# An antibody Fv against a DUF2794 protein

The target is a DUF2794 domain-containing protein from Alphaproteobacteria.

Target sequence (residues cited without a prefix): MGVVPFPQRKDAQVGFDRAELARILDLYGRMVAAGHWRDYAIELGREAAVFSAFRRTAERPEIRVEKRPALRQRQGMWALVGEAGAVLKRGHDLGPVLAPVERRLMKLVEE

Starting Fv (heavy chain H: and light chain L:, each numbered sequentially): VH: QVQLQESGPGLVKPSQTLSLTCSFSGFPLNHNLISLGWIRQPSGKGLEWLAYINVKDDKSYNPSLKSRLTISKDTSKNQVSLKITSVTAADTAVYFCARSFSNIVVYWGQGTLVTVSS VL: DIQMTQSTSSLSASVGDRVTITCRASQRITSYLAWYQQKPGKAVKLLIYYARILRSGVPSRFSGSGSGTDYTLTISSLQQEDFATYFCQQALSTPLTFGQGTKLEIK

Predicted complex (target, then binder):
């Protein structure tokens, strides 16, 4: 069961805009349809917005998609983080950062 | 090995119904994201998507042709079929069987030419 | 409906050349784009999906780029076997639509 929190109006929190969230949720939904993920969570903070995808409810997330605007002009504001906390991909654009998950999904379905 | 093989009539007269069959093997049809279907290419022209069908029998059709198209599958025979009614010369094309994943065509058949001529 | 345009219908090049083929969508497709290679007498091949991900078994000289409405296929050092017709396709929504193709010919 997924939960989408309401954004706070007065605090300077990092959030996903409509297009960003739609893009992430589209990939999430395809992974659910492939039987791989069952739940997600969104956390909004001062420094980052984080979308977490889970194989099972209330366990460690398998994948996190992080948006950190402070890194926009350095390594890029987007990161894909694995289960053990390792950064799997970082970049300036969301699409390229999600490519490892897209590649995994293609392999799951190709078999 | 994924295999897709089209079978069609070769020649069809105008106003008749064109029937195509695709025999498939080498993959399970067990994911919602996998569809089988048909794409055609008229001589010297581009590709035109016609229809897809998935494991749950969800069907989608090109709206420009939808009144004339029927897609179906027979999972016991590993076949997907397309019918196009009331054909004209504009339906002359090479017809490809297609296996897609999330609307991306991962495997194409070799194609079968169908000519509509009196 | 989303229209896909390949502005160049035919392109002549020599072995070893760097070749770029462009594709434009009539509206944003957010990288839901595939590239295909068609040769006479052979099955059409998927080269690149999701705008930039190389299909397994496709040579690394092929690459894809772009976002929004504008996408490119690049062949970094053209080989004899690369002479073919190339199509883009949007995979965002039905009806699924293709560019009209770019035929790559030997100079």
């Amino acid at each position: 069961m997924g939960v989408v929190p309401f954004p706070q109006r007065k605090d300077a929190q990092v959030g996903f805009d409509r297009a960003e969230l739609a893009r992430i949720l589209d990939l999430y939904g395809r992974m659910v349809a492939a039987g791989h993920w069952r739940d997600y969570a969104i956390e909004l903070g001062r420094e980052a917005a984080v979308f977490s995808a889970f194989r099972r409810t209330a366990e460690r997330p398998e994948i996190r998609v992080e948006k950190r605007p402070a890194l926009r002009q350095r390594q890029g504001m987007w990161a894909l983080v694995g289960e053990a906390g390792a950064v799997l991909k970082r970049g300036h654009d969301l699409g390229p950062v999600l490519a490892p998950v897209e590649r995994r999904l293609m392999k799951l379905v190709e078999e | 090995q994924v295999q897709l093989q089209e079978s069609g009539p070769g020649l069809v007269k105008p106003s008749q119904t064109l029937s195509l069959t695709c025999s498939f093997s080498g993959f399970p049809l067990n994911h919602n994201l996998i569809s089988l279907g048909w794409i055609r290419q008229p001589s010297g022209k581009g590709l035109e998507w016609l229809a897809y069908i998935n494991v749950k029998d969800d069907k989608s059709y090109n709206p420009s042709l939808k009144s004339r198209l029927t897609i179906s599958k027979d999972t016991s025979k590993n076949q997907v079929s397309l019918k196009i009614t009331s054909v004209t010369a504009a339906d002359t094309a090479v017809y490809f069987c297609a296996r897609s994943f999330s609307n991306i065509v991962v495997y194409w058949g070799q194609g079968t030419l169908v000519t509509v001529s009196s | 409906d989303i229209q896909m345009t390949q502005s160049t219908s035919s392109l002549s090049a020599s072995v070893g050349d760097r070749v770029t083929i462009t594709c434009r969508a009539s509206q944003r497709i957010t990288s839901y784009l595939a590239w295909y290679q068609q040769k006479p007498g052979k099955a059409v091949k998927l080269l690149i999906y999701y705008a930039r991900i190389l299909r397994s078994g496709v040579p690394s000289r092929f690459s894809g780029s772009g976002s929004g409405t504008d996408y490119t296929l690049t062949i970094s050092s053209l080989q004899q076997e690369d002479f073919a017709t190339y199509f883009c396709q949007q995979a965002l929504s039905t009806p699924l639509t293709f560019g009209q193709g770019t035929k790559l010919e030997i100079k």

All structures and outcomes here are computed rather than measured, and each change in binding reflects how a structure prediction model rates that variant's interface.

## CDR-H3 and its neighbors

The starting design serves as the reference, the best design so far, for H:Y107I + L:R55S. Both original residues only graze the target's E110. The variant scores far below the reference and is set aside. The model cannot place it on the target with confidence, and such faint contacts neither explain the loss nor show which swap causes it.

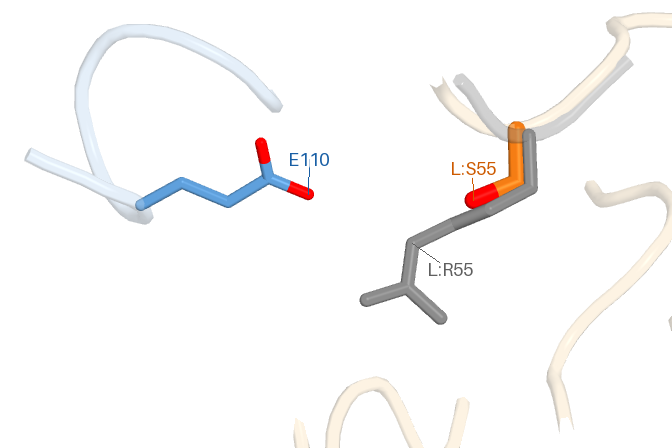
L:R55S beside E110, with the old side chain in gray, the new one in orange and the target's residue in blue. Only one of the repeated predictions is pictured each time, with dashes for its possible hydrogen bonds; the text counts only contacts that most of the models share.

H:S102R replaces a small CDR-H3 serine that lightly touches R30. The calculation strongly disfavors it, and again no reliable complex emerges. There may be too little room for a long side chain here, and a positive charge beside R30 could add repulsion.

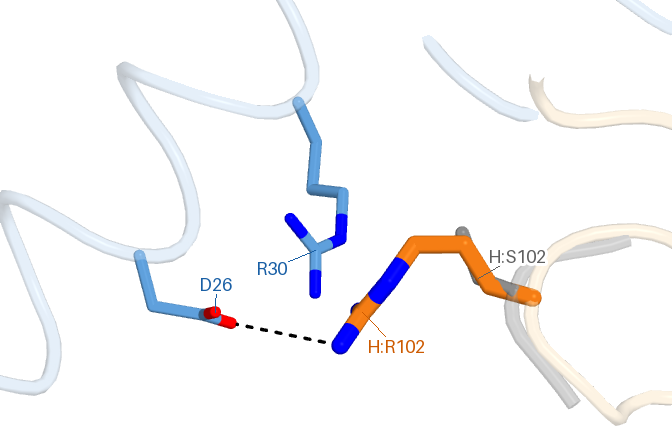
H:S102R with the target's D26 and R30.

## Around CDR-L1

L:S31D puts an acid at a CDR-L1 position where serine has no lasting contact with the target. The variant scores above the reference and takes its place. The aspartate merely brushes G95 and P96, which does little to explain the gain.

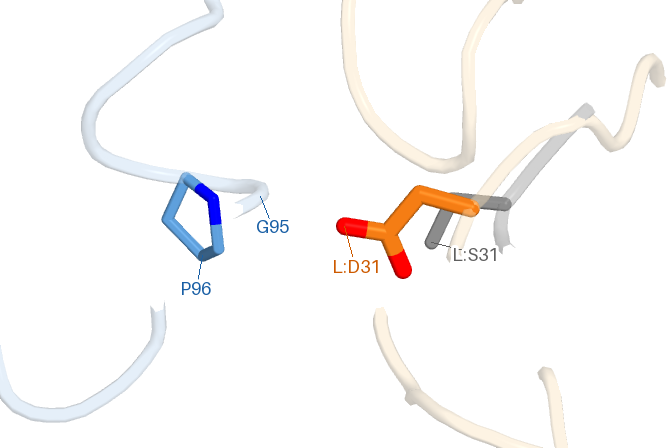
L:S31D near the target's G95 and P96.

L:T30W + L:Y49Q changes a CDR-L1 threonine whose backbone hydrogen-bonds to R23, and a framework tyrosine that rests against M106. The pair is heavily disfavored, and its placement on the target is uncertain. A bulky tryptophan might displace the loop, and glutamine lacks the aromatic face that suits methionine, but the effects cannot be separated.

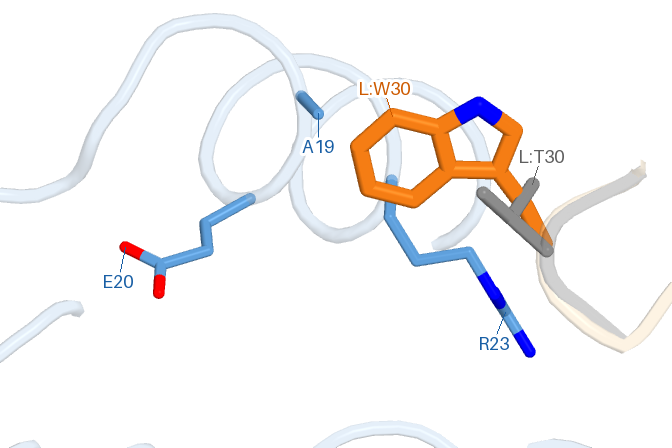
L:T30W, superimposed on the reference's pose, with the target's A19, E20 and R23.

## Between R30 and the hydrophobic patch

H:F101Y adds a hydroxyl to a CDR-H3 ring that lies against L105, M106, V109 and E110. The calculation favors the swap, and it joins L:S31D in the reference. Tyrosine keeps the contacts with L105, M106 and V109, while also leaning on R30 and hydrogen-bonding to it. Elsewhere, H:R99 gains a hydrogen bond to the V109 backbone and L:Y50 meets R30. The likely advantage is that one side chain now serves both the hydrophobic patch and its polar border.

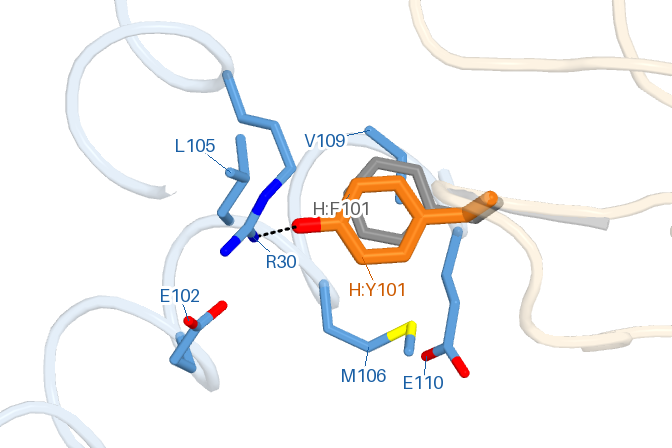
H:F101Y among the target's R30, E102, L105, M106, V109 and E110.

## CDR-L2 and its flanks

L:R52K exchanges one basic residue for another in CDR-L2, where the arginine sits against P96. The variant scores level with the reference and is not retained. Lysine still meets P96 and adds a salt bridge to D93, while H:Y107 replaces H:V106 against E110. A salt bridge at the rim may earn little because water competes for both charges.

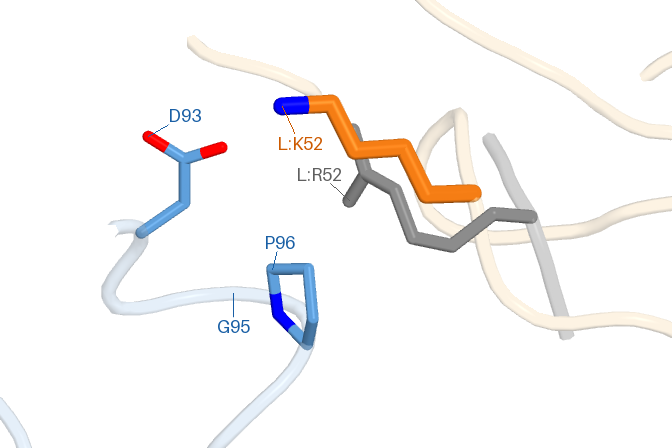
L:R52K with the target's D93, G95 and P96.

H:S102Y + L:R55I alters the serine that grazes R30 and an arginine that, in the current reference, forms a salt bridge with E110. The result falls below the reference. H:Y102 hydrogen-bonds to D26 and lies along R30, while L:I55 contacts M106 and E110. H:Y107 and L:S56 gain hydrogen bonds to E110, but H:L33 loses V109 and H:Y101 loses L105. The added contacts may fail to repay the missing salt bridge and the disturbed packing, though neither swap is tested alone.

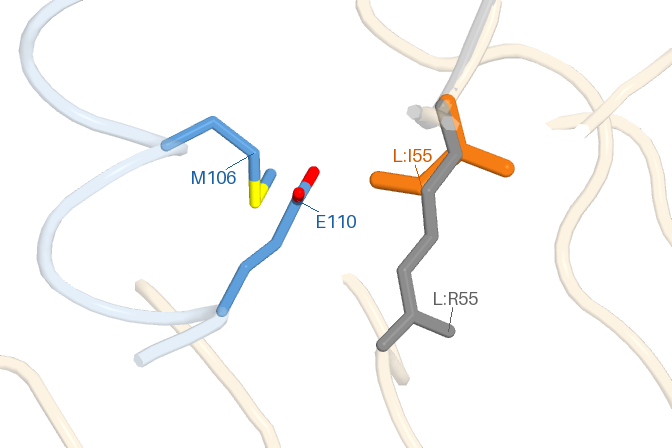
L:R55I beside the target's M106 and E110.

In L:Y49D + L:I53W, the residues replaced are the tyrosine on M106 and a CDR-L2 isoleucine nestled among A99, E102 and R103. This variant is sharply disfavored, and the model finds no dependable arrangement for it. Aspartate is a poor partner for methionine, and tryptophan may be too large for the isoleucine's niche. Either could account for the loss.

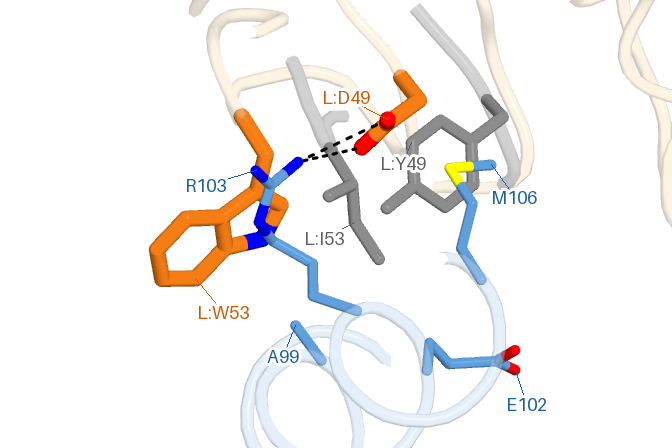
L:Y49D + L:I53W with the target's A99, E102, R103 and M106.

## The rim at A33, P96 and R23

H:N32K + L:R52S replaces a CDR-H1 asparagine that hydrogen-bonds to the A33 backbone, along with the arginine on P96. The variant scores far above the reference, and both swaps are carried forward. H:K32 only skims A33, and L:S52 only skims P96. The new interactions lie elsewhere: L:D31 now contacts R23 and forms a salt bridge with it, and H:Y107 hydrogen-bonds to the E110 backbone. Packing is lost between H:Y101 and L105, H:V106 and E110, and L:Y50 and R30. The Fv may be settling into a better position, but neither swap can be credited individually.

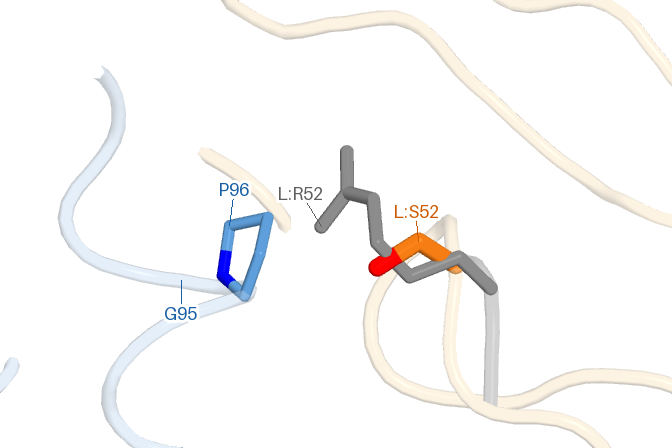
L:R52S near the target's G95 and P96.

L:D31S restores the original serine in place of the aspartate now paired with R23. The calculation disfavors the reversal, so aspartate stays. Serine makes no persistent contact, and L:Y50 also loses its hold on R23. Aspartate thus outranks serine in two backgrounds, here probably because its charge complements the arginine.

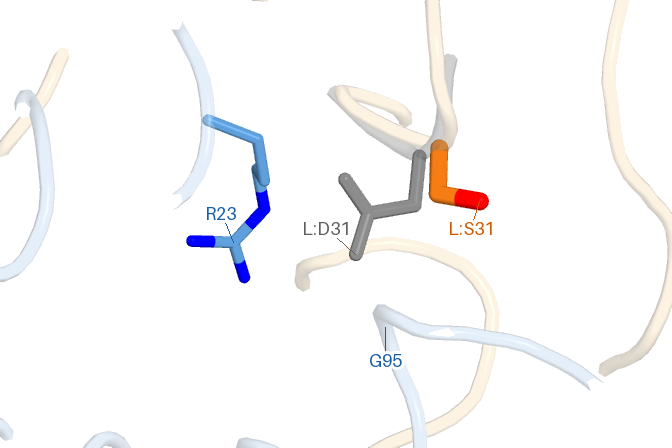
L:D31S with the target's R23 and G95.

## Packing along the helices

H:L33A + L:I53L shortens a CDR-H1 leucine that spans R30 and V109, and rearranges the branching of the isoleucine against A99, E102 and R103. The pair lands far below the reference. L:L53 keeps the same partners, whereas H:A33 contacts A34 instead of R30 and V109. Among other shifts, H:H31 reaches V109, H:Y101 stops packing against R30, and L:D31 and L:Y32 stop packing against R23. Losing the leucine's reach seems the likelier cause, although a cost from L:I53L cannot be excluded.

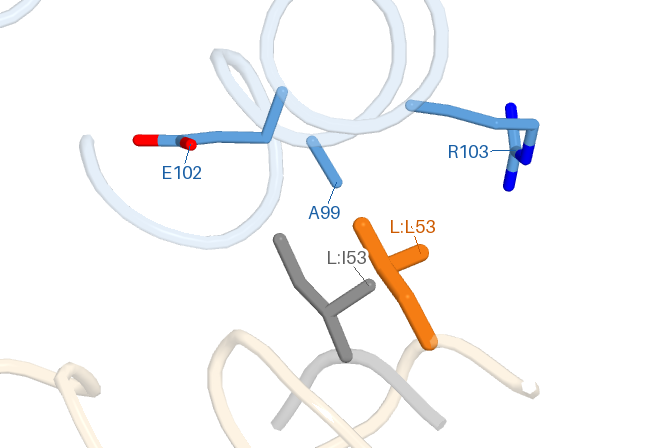
L:I53L among the target's A99, E102 and R103.

H:S102I + L:Y49E changes the serine that now brushes D26 and R30, together with the tyrosine on M106. It is strongly disfavored by the calculation. H:I102 presses against R30, but L:E49 scarcely reaches M106. H:Y101 loses its packing with R30, and the hydrogen bonds from H:R99 and H:Y107 to the target backbone disappear, while H:H31 and H:K32 gain contacts. Plausibly, isoleucine competes with H:Y101 for R30 while glutamate leaves M106 less covered.

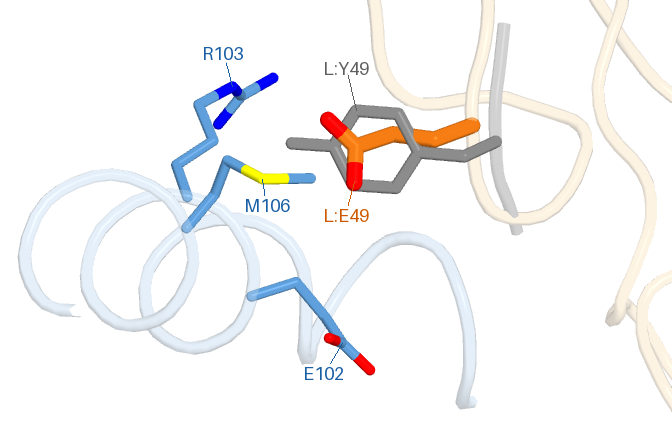
L:Y49E, from the paired variant, with the target's E102, R103 and M106.

## From P96 to E110

L:S52I introduces a branched hydrophobic side chain where serine has only a glancing contact with P96. The calculation shows no clear preference, and serine remains. Isoleucine sits more fully against the proline, while H:Y107 loses its hydrogen bond to E110. Together with L:R52K, this suggests that extra contact at this position is worth little.

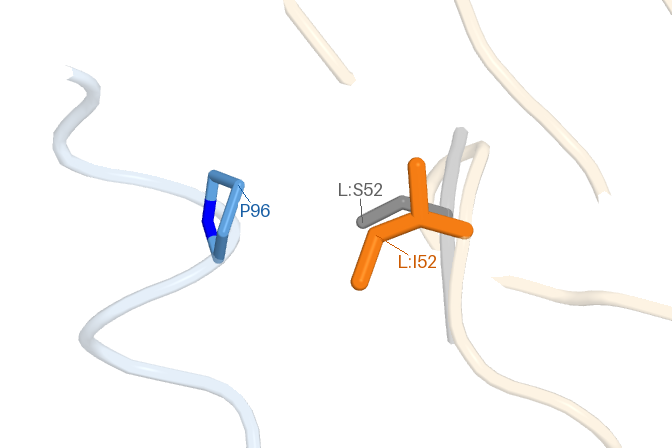
L:S52I beside the target's P96.

H:Y107K replaces the CDR-H3 tyrosine that hydrogen-bonds to the E110 backbone. The variant scores about the same as the reference, which is kept. Lysine finds no stable partner on the target, so that hydrogen bond appears dispensable. This makes L:R55S a suspect in the first variant, although isoleucine at H:107 need not behave like lysine.

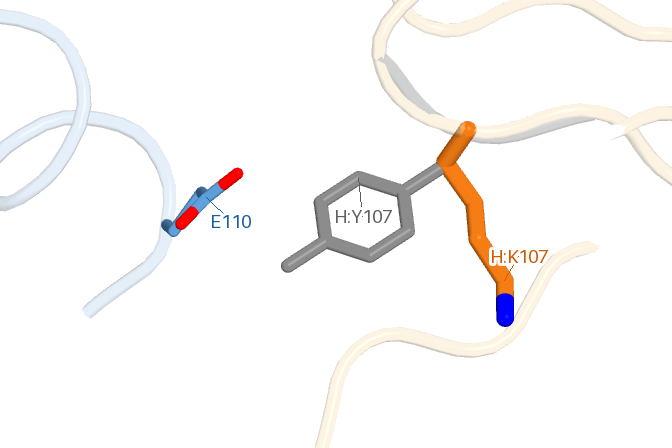
H:Y107K near the target's E110.

L:Y49E, now made alone, removes the framework ring that covers M106. It scores below the reference. Glutamate hardly touches the methionine, H:L33 and H:R99 lose their contacts with V109, and H:Y101 trades packing against R30 for L105. New contacts from H:H31 and H:K32 apparently do not compensate. The likely fault is a charged group facing a hydrophobic side chain. The loss is smaller than for H:S102I + L:Y49E, which implies that H:S102I carries its own cost in that pair.

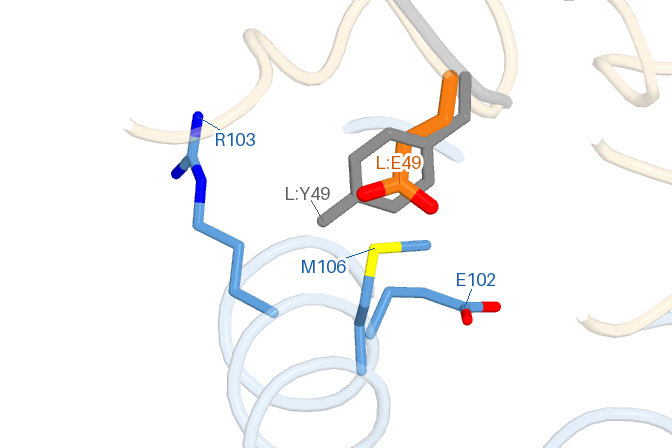
L:Y49E as a single swap, with the target's E102, R103 and M106.

## The whole interface

The best design overall carries H:N32K + H:F101Y + L:S31D + L:R52S. It scores far above the starting Fv, and its interface is predicted with confidence.

Final Fv: VH: QVQLQESGPGLVKPSQTLSLTCSFSGFPLNHKLISLGWIRQPSGKGLEWLAYINVKDDKSYNPSLKSRLTISKDTSKNQVSLKITSVTAADTAVYFCARSYSNIVVYWGQGTLVTVSS VL: DIQMTQSTSSLSASVGDRVTITCRASQRITDYLAWYQQKPGKAVKLLIYYASILRSGVPSRFSGSGSGTDYTLTISSLQQEDFATYFCQQALSTPLTFGQGTKLEIK

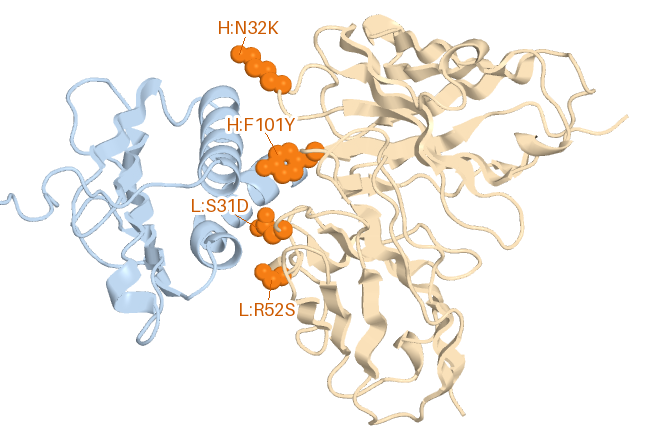
The final complex, with the target in pale blue, the binder in pale orange and the side chains that differ from the start as orange spheres.

The predictions favor a binder that covers M106 and V109 with hydrophobic and aromatic side chains. H:L33 and H:I34 meet V109, H:V106 and L:Y49 meet M106, and H:Y101 spans both while its hydroxyl reaches R30. Beside them, L:I53 fits among A99, E102 and R103. Around this core, the preferred design offers complementary charges, with an acid at L:31 for R23 and an arginine at L:55 for E110. Hydrogen bonds run from L:Y32 to D26, L:Y50 to R30 and H:R99 to the V109 backbone.

H:K32 and L:S52 are favored as a pair, while L:52 also tolerates isoleucine and H:107 tolerates lysine. The calculation argues against enlarging H:S102 or replacing the L:Y49 ring with an acid. On the weaker evidence of paired swaps, it also discourages shortening H:L33, removing the charge of L:R55, and placing tryptophan at L:30 or L:53.